Interviewer: The target is tubulin polymerization-promoting protein family member 3: MAENSDITSLEDSFRKFAIYGDTKATGQEMTGKNWSKLCKDCKVNDGKAITGTDVDIVFSKVKAKSARVITYEEFTKALEELSAKRFKGKSKEEAYEAICKLVAGKEPVSAGITV

The starting binder is a nanobody: EVQLVESGGGLVQPGRSLTLSCAASGFSVLRRPTGWYRQAPGKQRELVAAIHLSRTSYADSVKGRFTISRDNAKNSIYLQMNSLRPEDTALYYCAARSYSYTGGYYWGQGTQVTVSS

Backbone model:
Amino acid sequence: MAENSDITSLEDSFRKFAIYGDTKATGQEMTGKNWSKLCKDCKVNDGKAITGTDVDIVFSKVKAKSARVITYEEFTKALEELSAKRFKGKSKEEAYEAICKLVAGKEPVSAGITV
Amino acid sequence: EVQLVESGGGLVQPGRSLTLSCAASGFSVLRRPTGWYRQAPGKQRELVAAIHLSRTSYADSVKGRFTISRDNAKNSIYLQMNSLRPEDTALYYCAARSYSYTGGYYWGQGTQVTVSS
């Protein structure tokens, strides 16, 4: 299929973070813990424009009311909502594309690695 | 629930134009890759055009003649088909990527385009 390679990489990144630390996970849903790790490892949370508080708030906003996880669609909505703050001065479409590029192709940093 | 509803197909003469529409629900056409596929009798379904964000792609056979576009407010995509040829005759499907465990695509029911003298 003639897919946008950045978008395919975004789905792959979602799945890799969604299953991180859980051998029973299917990759269909992501916990708040792994969402926070994604934002840190991918520099969505840069400690300046976006903080851990921003990351936690948007997770609560996009998840289903009684859920403790987000779907891929909700994940993309969370990235879109953060993108305006993370990339001030860009249009909505440009900011979303920019934040997707931060995440695409990334994998969870292993917890056993100390540098 | 994801739904895709195509419209705008019909019978047209070669060289004429036609605009296909696809109304989407259950997802955002901004955030999810979407596009148009077609299937002629006896042939495999093939990608015609795809759009996501600022990027578009086209099959070589339609480049310069077809234009895909997106209206985020109406959550819809369109295919402007100019300079139609008999070989463009096919059932045209709107499609969106499925993120379910099994993967694949969501498909509309299709709209028939027939280009004939």
């Amino acid at each position: 299929m003639a897919e946008n390679s950045d978008i395919t990489s975004l789905e792959d990144s979602f799945r890799k973070f969604a299953i991180y630390g859980d051998t029973k996970a299917t990759g269909q849903e992501m916990t708040g813990k792994n969402w926070s790790k994604l934002c840190k490892d991918c520099k969505v949370n840069d400690g300046k424009a976006i903080t851990g508080t921003d990351v936690d708030i948007v997770f609560s906003k996009v998840k289903a009311k009684s859920a403790r996880v987000i779907t891929y669609e909700e994940f993309t909505k969370a990235l879109e909502e953060l993108s305006a703050k993370r990339f001030k001065g860009k249009s909505k479409e440009e900011a979303y594309e920019a934040i997707c590029k931060l995440v695409a192709g990334k994998e969870p940093v292993s917890a056993g690695i100390t540098v | 629930e994801v739904q895709l509803v195509e419209s705008g197909g019909g019978l047209v003469q070669p060289g004429r134009s036609l605009t296909l529409s696809c109304a989407a629900s259950g997802f955002s056409v901004l955030r999810r890759p979407t596009g148009w596929y077609r299937q002629a009798p006896g042939k495999q379904r093939e990608l015609v055009a795809a759009i996501h964000l600022s990027r578009t792609s086209y099959a070589d056979s339609v480049k310069g003649r077809f234009t895909i576009s997106r209206d985020n407010a109406k959550n819809s995509i369109y295919l402007q088909m100019n300079s139609l040829r008999p070989e463009d005759t096919a059932l045209y499907y709107c499609a969106a990527r499925s993120y379910s465990y099994t993967g694949g695509y969501y498909w509309g029911q299709g709209t028939q385009v027939t280009v004939s003298s």

Where do they meet?

Designer: On a largely helical, acidic surface. Numbering sequentially along each chain, without an antibody scheme, binder Arg31 and Arg32 in CDR1 pair with target Glu73, CDR2 lies against target Ile7, Tyr96 and Glu97, and CDR3 reaches target Glu11 and Gln28. All structures and binding effects here are computed predictions, not measurements.

Interviewer: With the start as the incumbent, the best design so far, what do R31E, L53N and Y99R do?

Designer: They are expected to hurt badly. Binder Arg31 originally pairs with target Glu73 and Glu80, where a glutamate would plausibly be repelled. The mutant has no reliable placement, though, and the other swaps may share the blame.

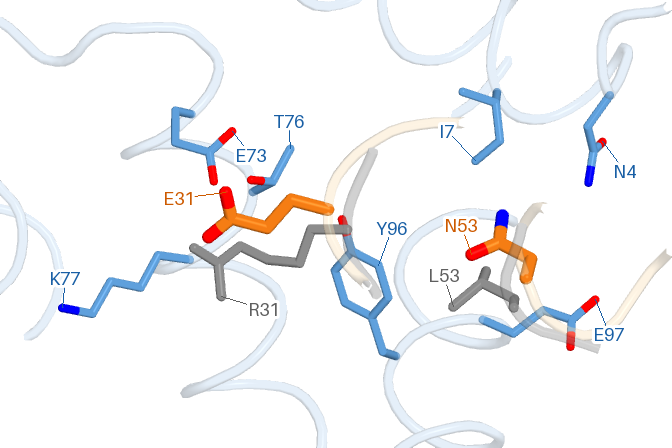
R31E and L53N are laid onto the earlier pose near target Glu73 and Tyr96, with old side chains gray, new ones orange and target residues blue. The close-ups each come from a single predicted structure, whose polar contacts are dashed; the text goes by what most predictions agree on, which may be fewer bonds.

Interviewer: What about R31W, R97K and S100N?

Designer: That mutant scores far below the incumbent. Tryptophan cannot form binder Arg31's salt bridges, and lysine may not reproduce binder Arg97's links to target Glu3 and Glu11. The new contacts are uncertain.

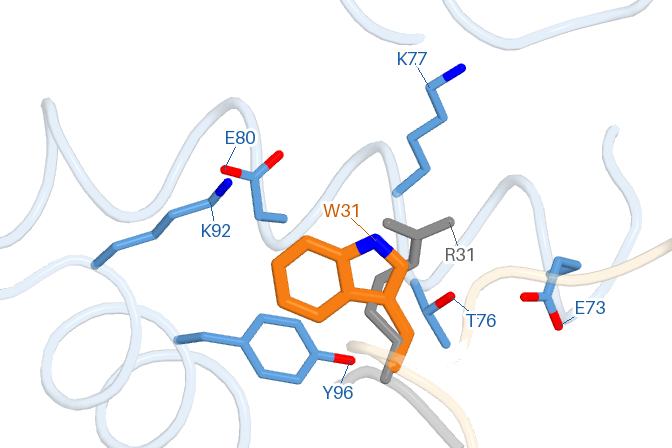
R31W is shown with target Glu73, Thr76 and Glu80.

Interviewer: And S28D with L53Y?

Designer: This is expected to be a much weaker binder. Binder Ser28's backbone hydrogen-bonds to target Glu73, and binder Leu53 rests against target Tyr96 and Glu97. Added negative charge or bulk might disturb them, but no dependable structure shows how.

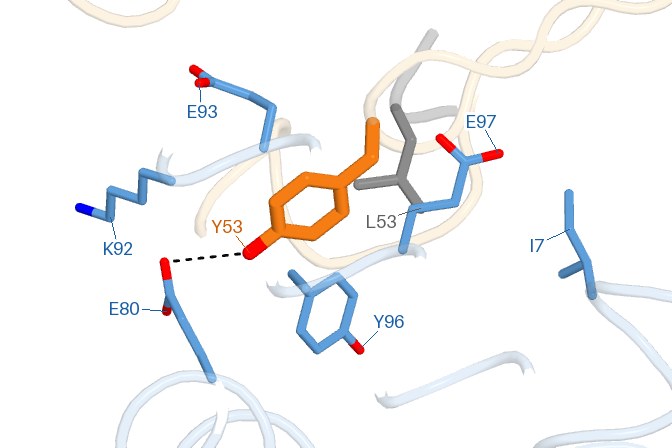
L53Y is shown with target Tyr96 and Glu97.

Interviewer: How do L30K, R31V and S100D fare?

Designer: They score far below the incumbent. The swaps replace binder Leu30, which leans on target Glu93, remove binder Arg31's charge and add an acid near target Gln28. With the binding mode unresolved, I cannot separate their effects.

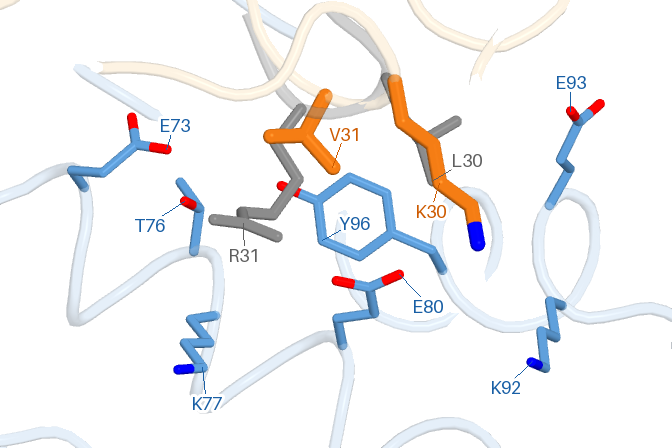
R31V and L30K are laid onto the earlier pose beside target Glu80 and Glu93.

Interviewer: R31N and R97S?

Designer: The pair is expected to hurt greatly. Both binder arginines pair with target glutamates, and neutral replacements probably sacrifice that attraction, although the mutant cannot be placed reliably.

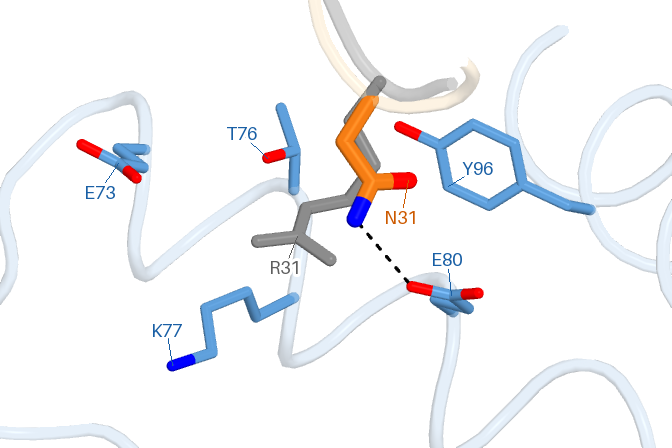
R31N appears with target Glu73, Lys77 and Glu80.

Interviewer: What happens with S28M and R97Q?

Designer: The mutant is expected to be a far weaker binder. Its geometry is uncertain, but glutamine cannot keep binder Arg97's salt bridges to target Glu3 and Glu11. The larger methionine might also unsettle CDR1.

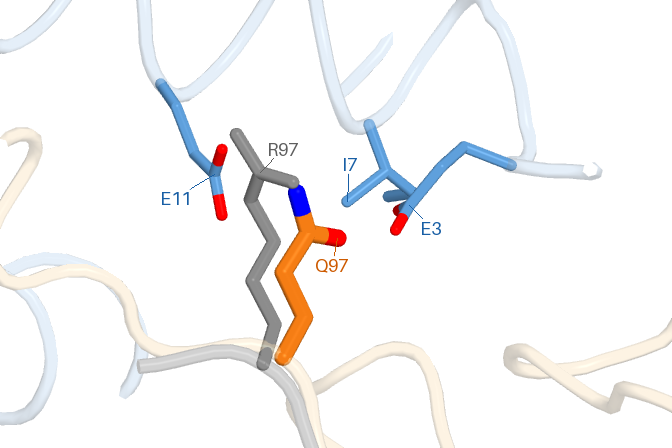
R97Q is laid onto the earlier pose near target Glu3, Ile7 and Glu11.

Interviewer: And L30R, R32N and S54Y?

Designer: Together they score below the incumbent, which remains the start. They remove binder Arg32's salt bridge to target Glu73 and replace binder Ser54, which hydrogen-bonds to target Glu97. What forms instead is unclear.

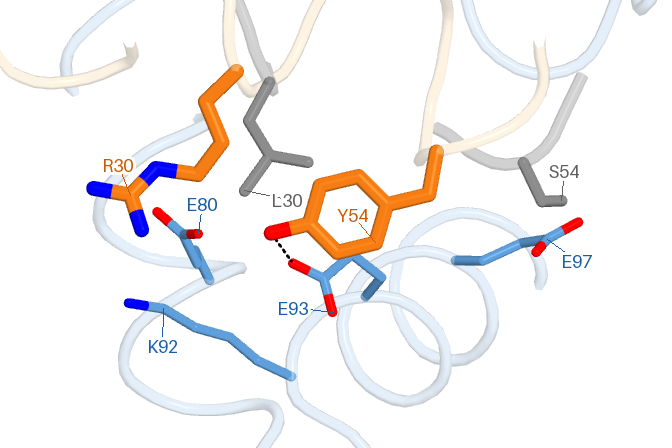
L30R and S54Y are shown with target Glu93 and Glu97.

Interviewer: What about R31L, H52Y and T102P?

Designer: These are expected to help, and the mutant becomes the incumbent. Binder Leu31 loses arginine's salt bridges and hydrogen bond but still nestles against target Thr76, Lys77, Glu80 and Tyr96, suggesting that nonpolar contact matters there. Binder Tyr52 trades histidine's packing against target Ile7 for glancing contacts, while binder position 102 has no lasting partner before or after. Elsewhere, binder Ala50 and Arg55 now meet target Met1 and Asp6, respectively. No single swap can take the credit.

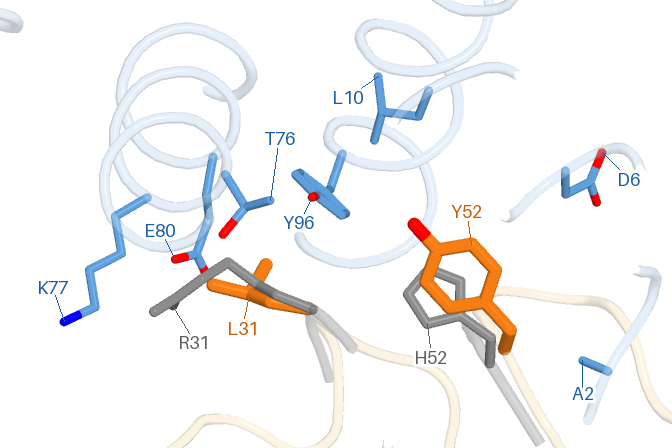
R31L and H52Y appear with target Asp6, Leu10, Thr76 and Tyr96.

Interviewer: From there, Y52F, S54R and R97Y?

Designer: That combination scores far below the incumbent. Losing binder Arg97's salt bridge to target Glu11 is a plausible cause, but the CDR2 swaps come with it, and the modelled complex is too uncertain to tell.

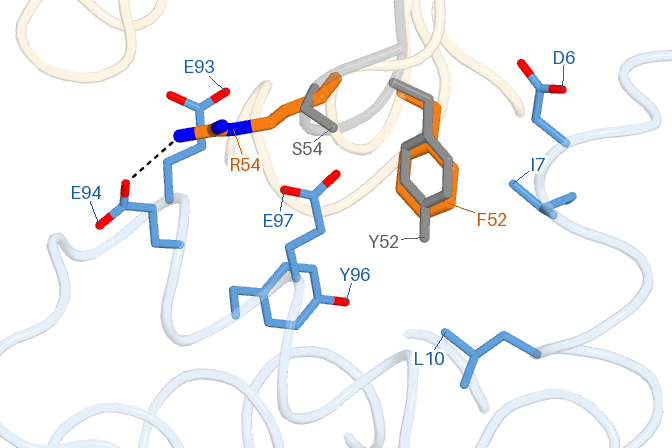
S54R and Y52F are shown with target Ile7, Glu94 and Glu97.

Interviewer: How about L31R with S54R?

Designer: This is expected to be a stronger binder, and both swaps carry forward. Binder Arg31 regains its salt bridges to target Glu73 and Glu80 and its hydrogen bond to target Thr76, while keeping the packing. Binder Arg54 replaces serine's hydrogen bond with salt bridges to target Glu94 and Glu97. Long, positive side chains seem to suit these acidic helices, which also suggests that S54R alone does not explain the previous mutant's drop.

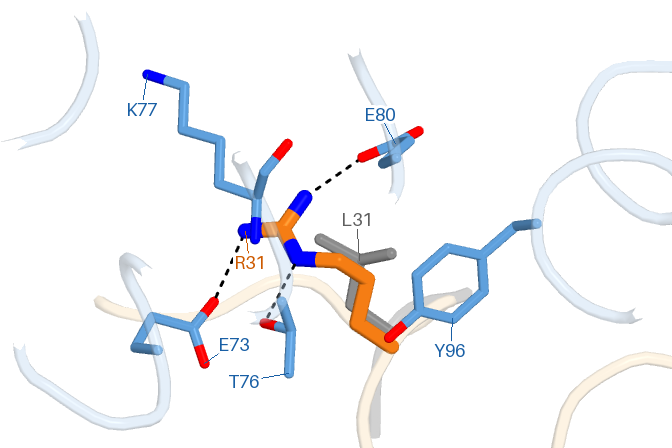
L31R is shown with target Glu73, Thr76 and Glu80.

Interviewer: And Y105S alone?

Designer: It scores above the incumbent and takes its place. Binder Ser105 keeps the hydrogen bond to target Met1's backbone while shedding tyrosine's packing against that residue, and binder Arg54 gains a backbone hydrogen bond with target Glu93. Perhaps a small polar side chain accommodates the target's N-terminus more easily.

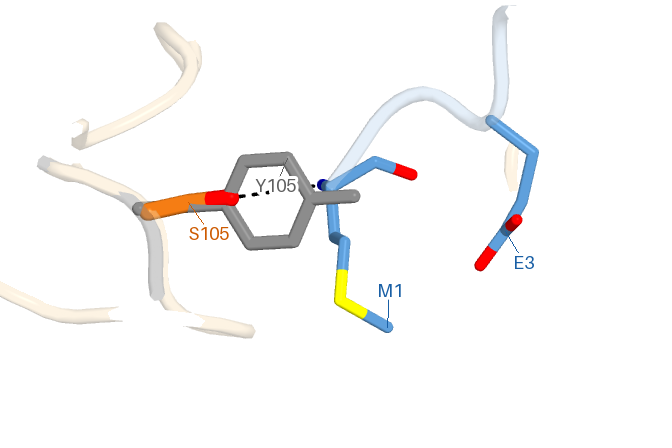
Y105S appears beside target Met1 and Glu3.

Interviewer: What do R31S and Y99K do?

Designer: They are expected to hurt severely. Serine lacks binder Arg31's reach and charge, and lysine lacks the ring that binder Tyr99 sets among target Glu11, Phe14, Arg15, Gln28 and Tyr72. Either loss could matter, and no trustworthy pose emerges.

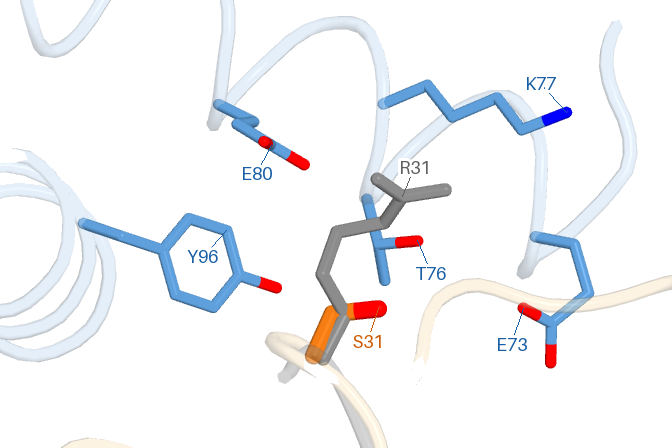
R31S is shown with target Glu73, Glu80 and Tyr96.

Interviewer: And Y99G by itself?

Designer: The mutant scores below the incumbent. Binder Gly99 only grazes target Tyr72, giving up tyrosine's broad packing and its hydrogen bonds to target Arg15 and the backbone of target Gly27. This isolated swap suggests that filling the patch matters, though glycine may also loosen the loop.

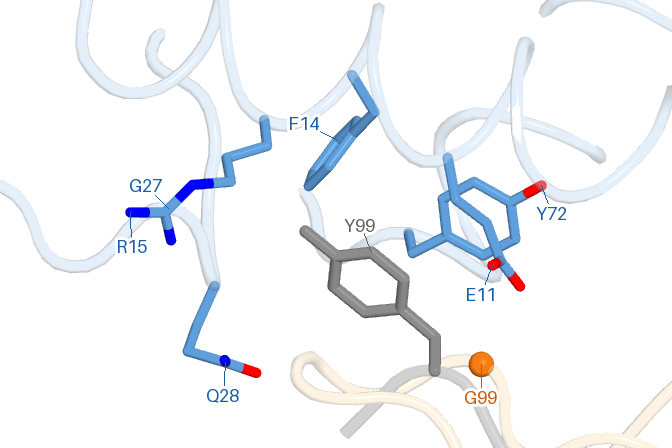
Y99G appears with target Phe14, Arg15, Gly27 and Tyr72.

Interviewer: What about G103R with S105Y?

Designer: That is expected to be a weaker binder. Binder Arg103 makes salt bridges to target Glu11 and Asp12, where glycine had no stable contact, and binder Tyr105 again rests on target Met1. However, binder Arg97 loses its packing against target Glu11, and binder Arg54 its backbone hydrogen bond with target Glu93. Undoing Y105S may explain the decline, and extra salt bridges evidently guarantee nothing.

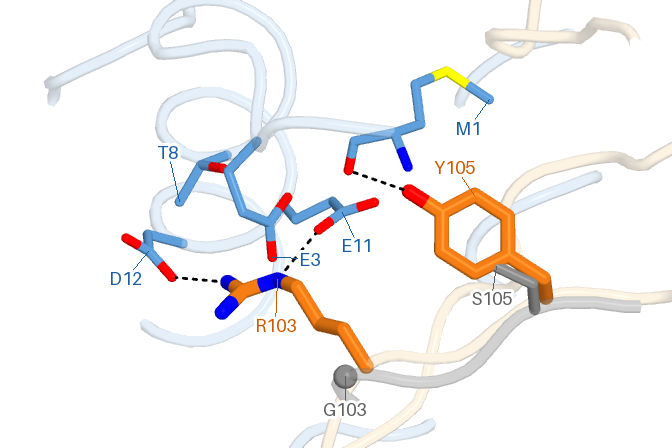
G103R and S105Y are shown with target Met1, Glu11 and Asp12.

Interviewer: How do P33S, R55M and S100N fare?

Designer: They score far below the incumbent. There, binder Pro33 touches target Ile7, binder Ser100 hydrogen-bonds to target Gln28, and binder Arg55 pairs with target Asp6 and Glu97. Methionine would relieve arginine's like-charge approach to target Lys101 but forfeit those salt bridges. The mutant's own contacts are unresolved.

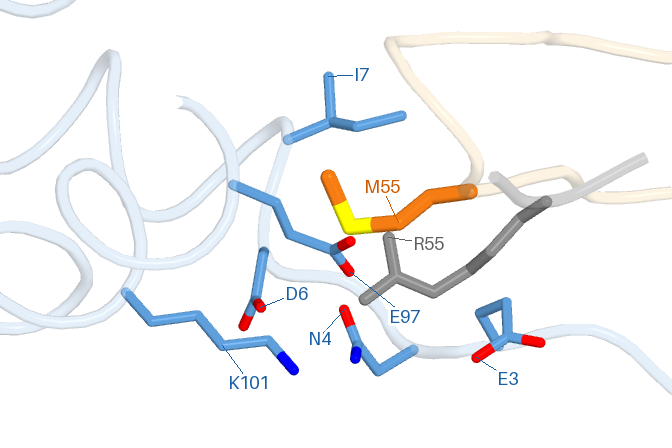
R55M appears with target Asp6, Glu97 and Lys101.

Interviewer: And F27Y with R32H?

Designer: These swaps are expected to hurt a great deal. Binder His32 packs against and hydrogen-bonds to target Glu73 but loses arginine's salt bridge. Binder Tyr27 drops phenylalanine's faint contact with that glutamate, and binder Ser28's backbone bond to it disappears. A poorer hold on target Glu73 may be responsible.

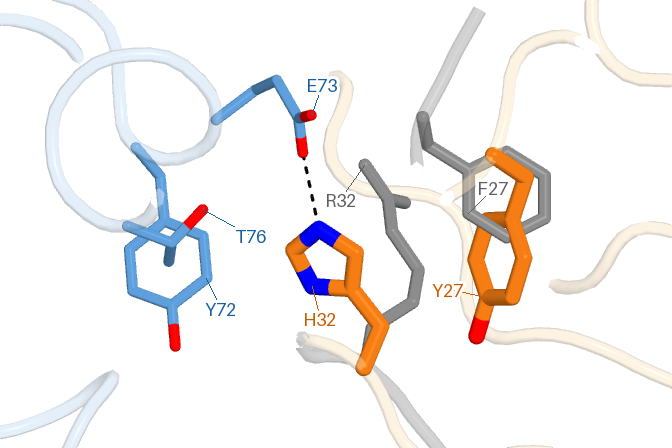
R32H and F27Y are shown with target Tyr72, Glu73 and Thr76.

Interviewer: Which design comes out best overall?

Designer: The one carrying H52Y, S54R, T102P and Y105S, which scores far above the start and has a confidently predicted interface: EVQLVESGGGLVQPGRSLTLSCAASGFSVLRRPTGWYRQAPGKQRELVAAIYLRRTSYADSVKGRFTISRDNAKNSIYLQMNSLRPEDTALYYCAARSYSYPGGSYWGQGTQVTVSS

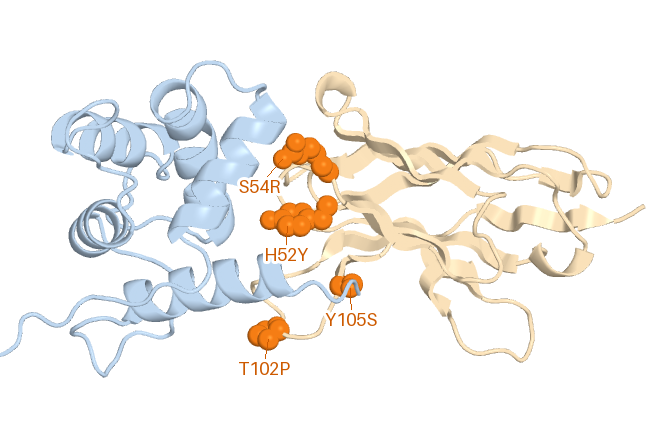
The final complex shows the target in pale blue and the binder in pale orange, with side chains that differ from the start as orange spheres.

Interviewer: So what does this target want from a binder?

Designer: The predictions favor well-placed arginines facing its acids. Binder Arg31 and Arg32 cover the target's Glu73 and Glu80 patch, binder Arg54 and Arg55 its Asp6, Glu94 and Glu97, framework Arg70 its Glu93, and binder Arg97 its Glu11. Leucine can be tolerated at binder position 31, where it preserves the packing, whereas every mutant replacing Arg97 scores far lower, though always alongside other swaps.

Around those charges, the favored design has nonpolar binder Pro33 and aromatic Tyr52 against target Ile7, and binder Leu53 against target Tyr96. The clearest evidence, from single swaps, favors tyrosine over glycine at binder position 99 and serine over tyrosine at 105. The predictions argue against emptying the patch around binder Tyr99 and, more tentatively, against adding acids to the binding loops or trading established salt bridges for short polar side chains.